# Reading the interface of a minibinder for RegB

RegB is an endoribonuclease from bacteriophage T4. The site considered here combines helices and loops, with acidic side chains lying among nonpolar ones.

Target sequence: MTINTEVFIRRNKLRRHFESEFRQINNEIREASKAAGVSSFHLKYSQHLLDRAIQREIDETYVFELFHKIKDHVLEVNEFLSMPPRPDIDEDFIDGVEYRPGRLEITDGNLWLGFTVCKPNEKFKDPSLQCRMAIINSRRLPGKASKAVIKTQ

The binder is an 89-residue minibinder with two helices joined by a loop.

Starting sequence: MSNAEQRAALRRELRRVQREYARLARRYRREFRRLFAEYFRLAARFGIGSPPVQRLLAKIRASQAAFQERDAQFRRELRELRRRIRALQ

All structures and outcomes here are computed rather than measured, so read every effect on binding as a prediction. Each design is compared with the current lead, initially the starting sequence.

## Design 1

Binder Phe32 rests against target Glu79, and binder Phe67 against target Pro84. If we change phenylalanine 32 to histidine and phenylalanine 67 to glutamate, which way does binding move?

Prediction: Probably nowhere, and the current lead stays.

His32 hydrogen-bonds to target Ser82, while Glu67 only grazes target Ser82 and Pro84. The new polar contact may offset lost packing.

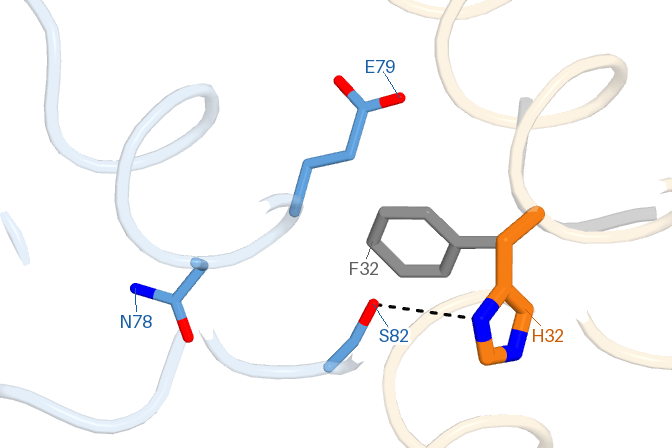
Phenylalanine 32 to histidine near target Asn78, Glu79 and Ser82, with the old side chain gray, the new one orange and target residues blue. These views use one predicted model apiece and draw its polar contacts as dashes; the text counts only contacts that most of the models share.

## Design 2

Binder Tyr21 lies against target Ile94 and Val97, and binder Phe74 also meets Ile94. How would changing tyrosine 21 to methionine and phenylalanine 74 to threonine affect the interaction?

Prediction: It would weaken it, so neither edit is kept.

The model cannot place this binder reliably. This nonpolar patch may need aromatic cover, though either edit could be responsible.

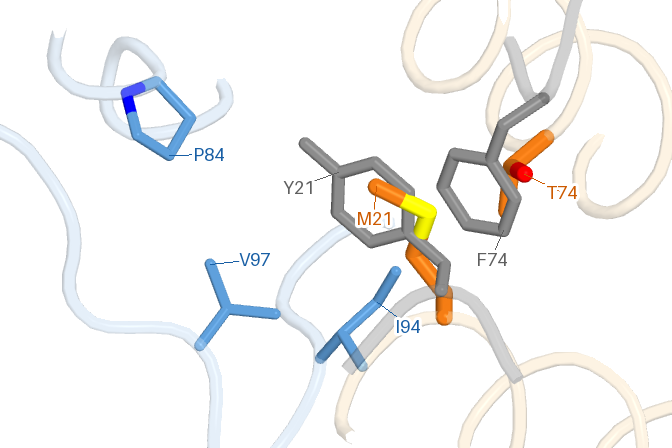
Tyrosine 21 to methionine and phenylalanine 74 to threonine, with target Pro84, Ile94 and Val97.

## Design 3

Will changing phenylalanine 32 to lysine, where the ring meets target Glu79, let the binder engage more strongly?

Prediction: No, less strongly. Phe32 stays.

No dependable pose emerges. A nearby acid does not guarantee a salt bridge, and lysine's charge may be costly to shield from water here.

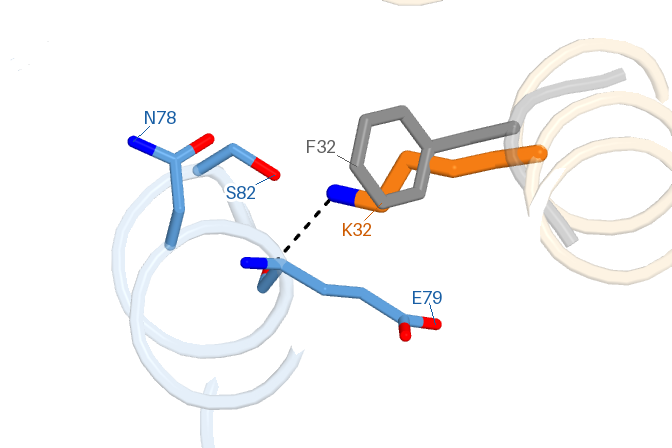
Phenylalanine 32 to lysine, with target Asn78, Glu79 and Ser82.

## Design 4

Binder Gln18 touches target Ile94, and binder Phe40 touches target Glu76. Suppose we change glutamine 18 to glutamate and phenylalanine 40 to arginine: where does binding go?

Prediction: Upward, most likely. This becomes the current lead.

Glu18 still touches Ile94, and Arg40 forms a salt bridge with target Glu79. A polar residue may suit this acidic stretch better than phenylalanine, but the two edits' effects cannot be separated.

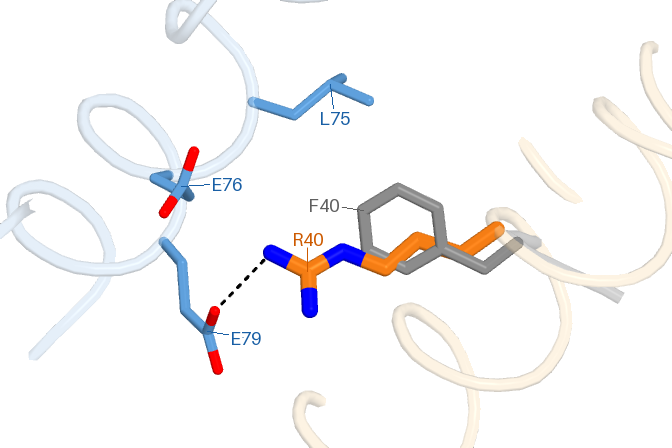
Phenylalanine 40 to arginine near target Leu75, Glu76 and Glu79, with the old binder laid onto the new pose.

## Design 5

Binder Arg40 pairs with target Glu79. How would changing arginine 40 to asparagine alter the interaction?

Prediction: It likely wouldn't change it. Arg40 stays.

Asn40 makes no lasting contact, while binder Tyr28 gains a hydrogen bond to Glu79. The salt bridge therefore seems dispensable.

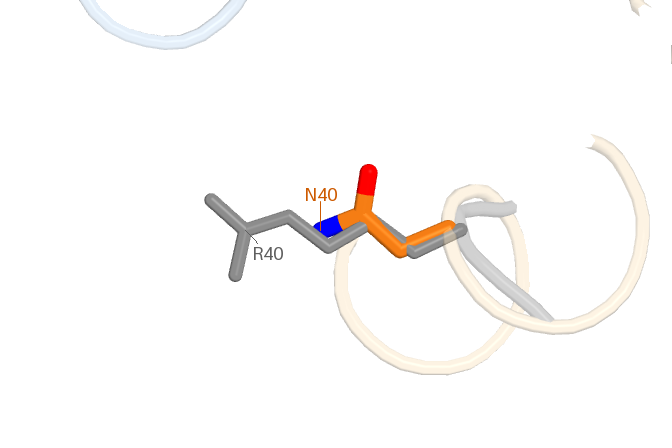
Arginine 40 to asparagine, with the old binder laid onto the new pose.

## Design 6

Binder Arg29 hydrogen-bonds to target Ser82, touches Met83 and pairs with Glu98; binder Phe32 meets target Glu79 and Ser82. Will changing arginine 29 to histidine and phenylalanine 32 to valine make the binder hold more strongly?

Prediction: No, about as strongly. Neither edit is kept.

His29 lies against Met83 and hydrogen-bonds to Glu98, while Val32 only brushes Ser82. Histidine may cover enough of arginine's role.

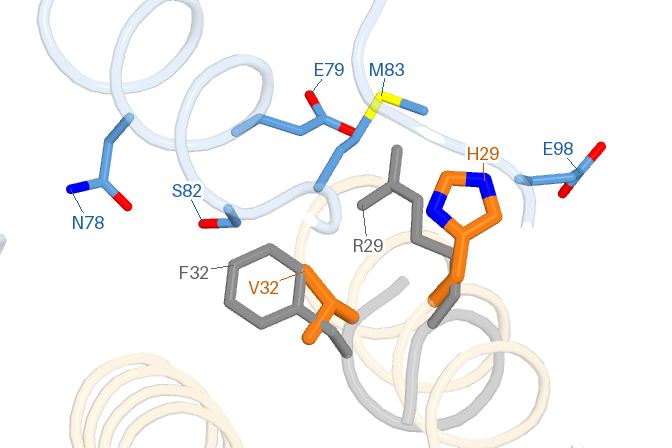
Arginine 29 to histidine and phenylalanine 32 to valine, with target Asn78, Glu79, Ser82, Met83 and Glu98.

## Design 7

Binder Arg29 still contacts target Ser82, Met83 and Glu98. If the only edit is arginine 29 to methionine, which way does binding move?

Prediction: Upward, most likely, and by a large margin. This becomes the current lead.

Met29 settles against target Met83 and Pro84, and binder Tyr28 and Gln64 gain contacts with target Ser82. A flexible nonpolar chain probably fits this patch well enough to outweigh the lost salt bridge.

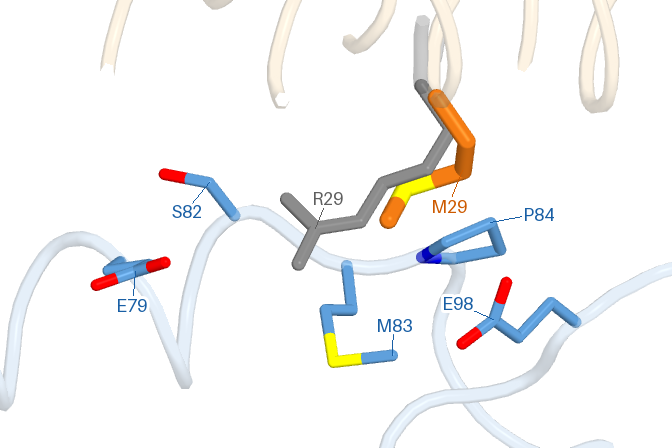
Arginine 29 to methionine, with target Glu79, Ser82, Met83, Pro84 and Glu98.

## Design 8

Binder Arg61 hydrogen-bonds to the backbone of target Gly37. What would changing arginine 61 to leucine do to the interaction?

Prediction: Likely nothing. Arg61 stays.

Leu61 skims target Gly37 and Ser39, while binder Tyr39 gains a hydrogen bond to the backbone of target Ala36, possibly compensating.

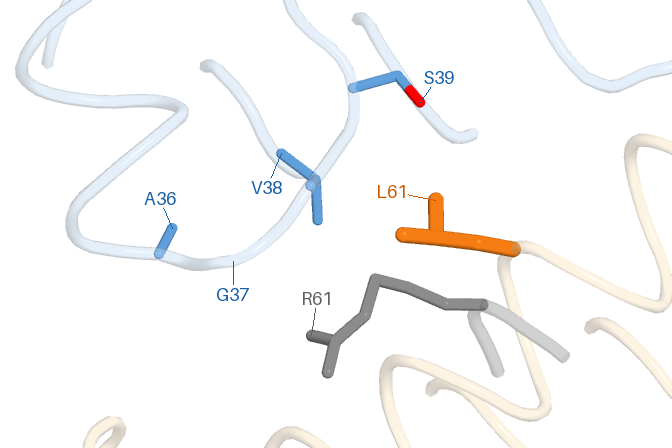
Arginine 61 to leucine, with target Ala36, Gly37, Val38 and Ser39.

## Design 9

Binder Glu18 sits against target Ile94. Will changing glutamate 18 to isoleucine let the binder engage more strongly?

Prediction: No, about as strongly. The edit is dropped.

Ile18 touches the same residue, suggesting that this contact gains little from a more hydrophobic side chain.

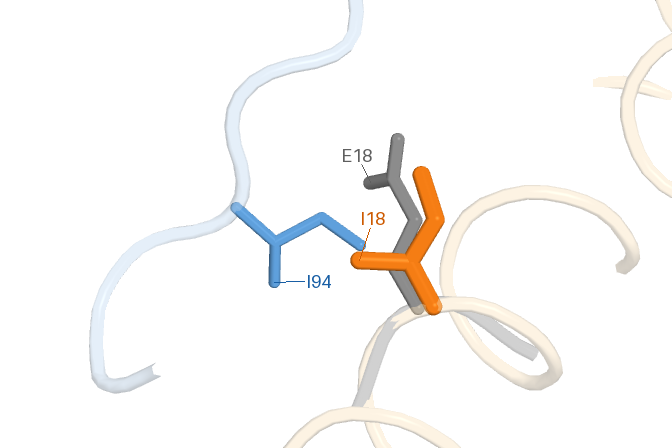
Glutamate 18 to isoleucine, with target Ile94.

## Design 10

Binder Phe36 leans on target Glu79. Were we to change phenylalanine 36 to asparagine, where would binding go?

Prediction: It probably stays flat, and Phe36 remains.

Asn36 has no persistent target contact, so the ring's packing apparently contributes little.

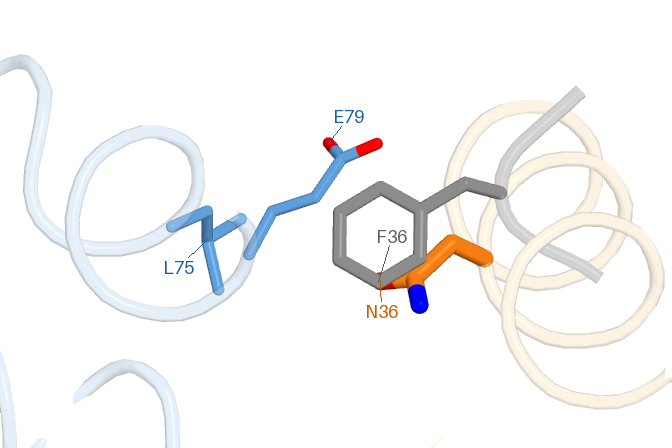
Phenylalanine 36 to asparagine, with target Leu75 and Glu79.

## Design 11

Binder Glu18 meets target Ile94, while binder Arg26 hardly reaches target Gly96. How would changing glutamate 18 to glutamine and arginine 26 to glutamine affect the interaction?

Prediction: It would strengthen it. Both edits enter the current lead.

Gln18, the starting residue, keeps the Ile94 contact. Gln26 nestles against Gly96 and hydrogen-bonds to its backbone. That closer fit may explain the gain, though neither edit is tested alone.

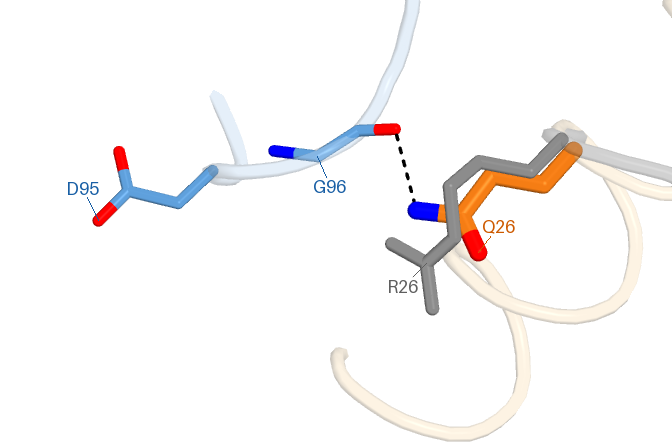
Arginine 26 to glutamine, with target Asp95 and Gly96.

## Design 12

Binder Gln54 grazes target Ala35 and Ala36. Will changing glutamine 54 to methionine make the binder hold more strongly?

Prediction: No, about as strongly. The current lead stands.

Met54 and binder Leu57 now both rest on Ala36, but this extra packing seems too modest to matter.

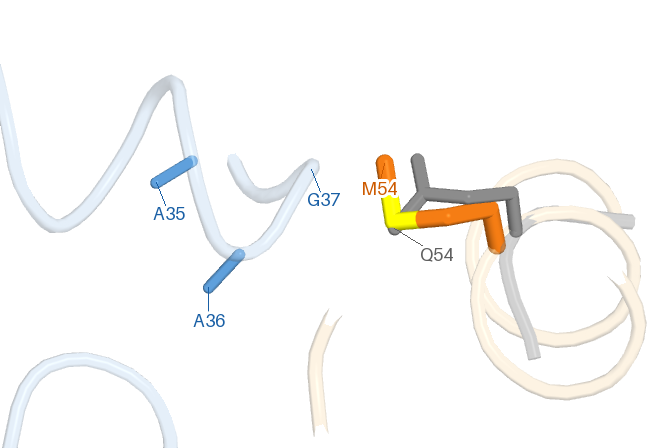
Glutamine 54 to methionine, with target Ala35, Ala36 and Gly37.

## Design 13

Binder Ala25 touches target Val97, and binder Leu78 touches target Asp92. If we change alanine 25 to isoleucine and leucine 78 to proline, which way does binding move?

Prediction: Sharply downward, most likely. Both edits are dropped.

Ile25 reaches target Pro84 and Val97, Pro78 loses steady contact, and binder Gln26 lets go of target Gly96. Proline probably disrupts the second helix, although crowding by isoleucine could contribute.

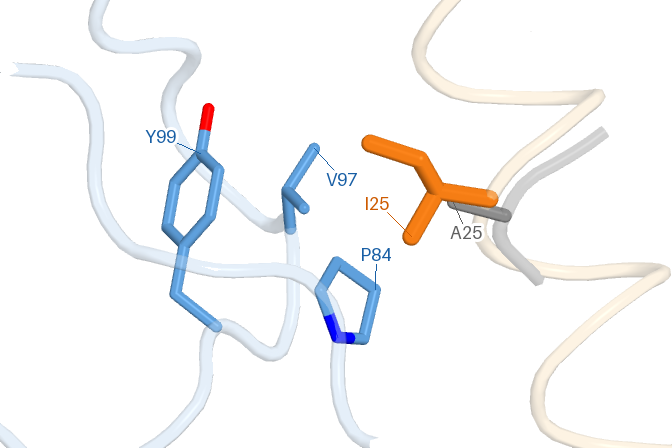
Alanine 25 to isoleucine, with target Pro84, Val97 and Tyr99.

## Design 14

On the binder's second helix, Gln54 brushes target Ala35 and Ala36, and Leu57 brushes target Ala36, Gly37 and Val38. How would changing glutamine 54 to methionine and leucine 57 to glycine alter the interaction?

Prediction: It would strengthen it. This becomes the current lead.

Met54 rests on target Gly37, which Gly57 only skims. Binder Tyr39 gains contacts with target Val38 and the Ala36 backbone, and binder Ile48 meets Ala36. Since Met54 alone makes no difference, glycine seems to matter, perhaps together with methionine, by making room for its neighbors.

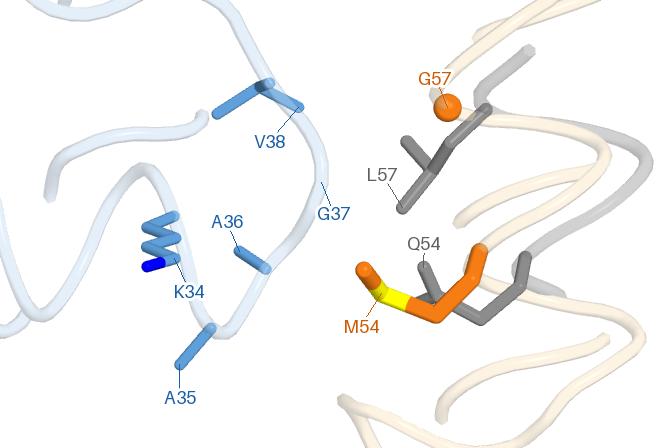
Glutamine 54 to methionine and leucine 57 to glycine, with target Lys34 through Val38.

## Design 15

Gly49, in the binder's loop, just reaches target Ala35, and binder Phe67 covers target Pro84. Will changing glycine 49 to tryptophan and phenylalanine 67 to tryptophan let the binder engage more strongly?

Prediction: No, less strongly. Neither edit is kept.

Trp49 lies against Ala35, but Trp67 hardly meets Pro84, and binder Tyr39, Ile48 and Met54 lose earlier contacts. Either bulky ring could disturb the fit, or the loop may need glycine's flexibility.

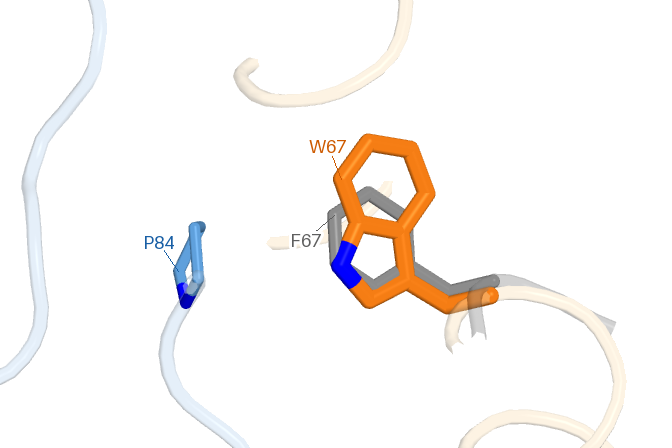
Phenylalanine 67 to tryptophan, with target Pro84.

## Design 16

Binder Gln18 touches target Ile94, and binder Asp71 touches target Pro85. Suppose we change glutamine 18 to tryptophan and aspartate 71 to leucine: where does binding go?

Prediction: Downward, most likely. The current lead stands.

Trp18 spreads across target Glu91 through Ile94, and Leu71 keeps the Pro85 contact. However, binder Tyr21, Gln26 and Met29 lose their packing against target Val97, Gly96 and Met83, respectively. The edits may displace more useful contacts than they add.

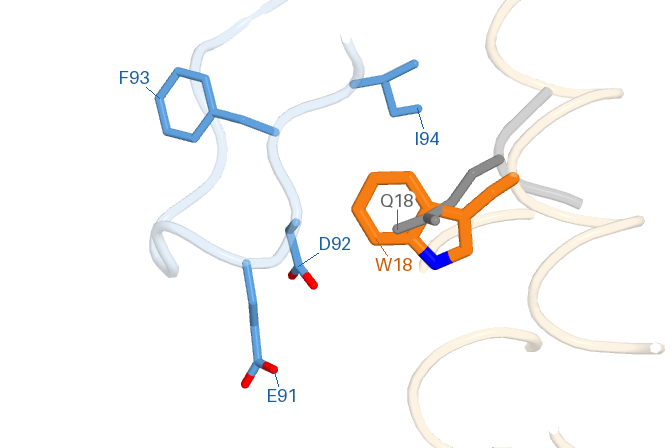
Glutamine 18 to tryptophan, with target Glu91, Asp92, Phe93 and Ile94.

## Design 17

Binder Glu69, on the second helix, has no regular target contact. How would changing glutamate 69 to arginine affect the interaction?

Prediction: It likely wouldn't change it. Glu69 stays.

Arg69 also finds no stable partner, which probably explains why reversing the charge matters so little.

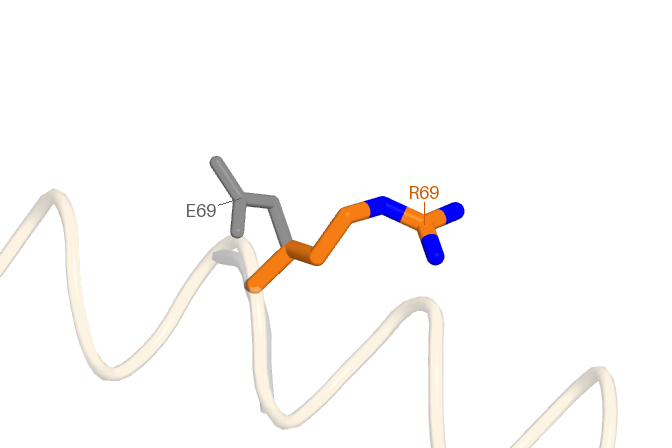
Glutamate 69 to arginine on the binder.

## What RegB wants from a binder

Design 14 is the best overall and is predicted to bind far better than the start. It differs by carrying Gln26, Met29, Arg40, Met54 and Gly57.

Final sequence: MSNAEQRAALRRELRRVQREYARLAQRYMREFRRLFAEYRRLAARFGIGSPPVMRLGAKIRASQAAFQERDAQFRRELRELRRRIRALQ

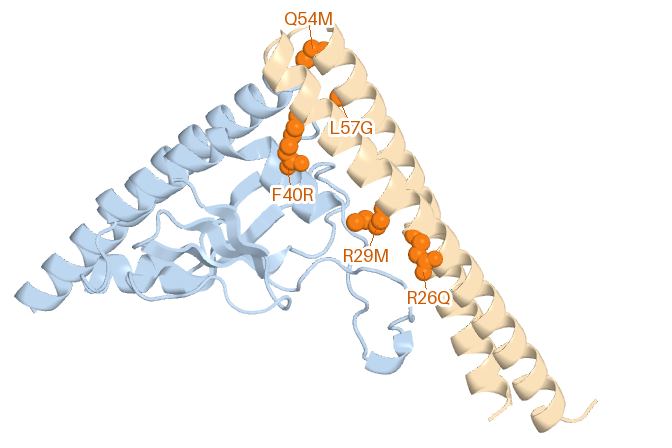
The final complex, with the target pale blue, the binder pale orange and side chains that differ from the start as orange spheres.

The predictions most clearly favor a flexible nonpolar side chain, methionine, at binder position 29, against target Met83 and Pro84. Paired edits also support aromatic rings at binder positions 21 and 74 over target Val97 and Ile94, glutamine at 26 beside the target's Gly96 backbone, and glycine at 57 with methionine at 54 near target Gly37. Binder position 40 accepts arginine or asparagine, so its salt bridge appears optional.

The predictions disfavor lysine at binder position 32. With less certainty, because the edits come in pairs, they also argue against proline in the second helix and added bulk at binder positions 18, 25, 49 and 67, especially where new packing displaces existing contacts.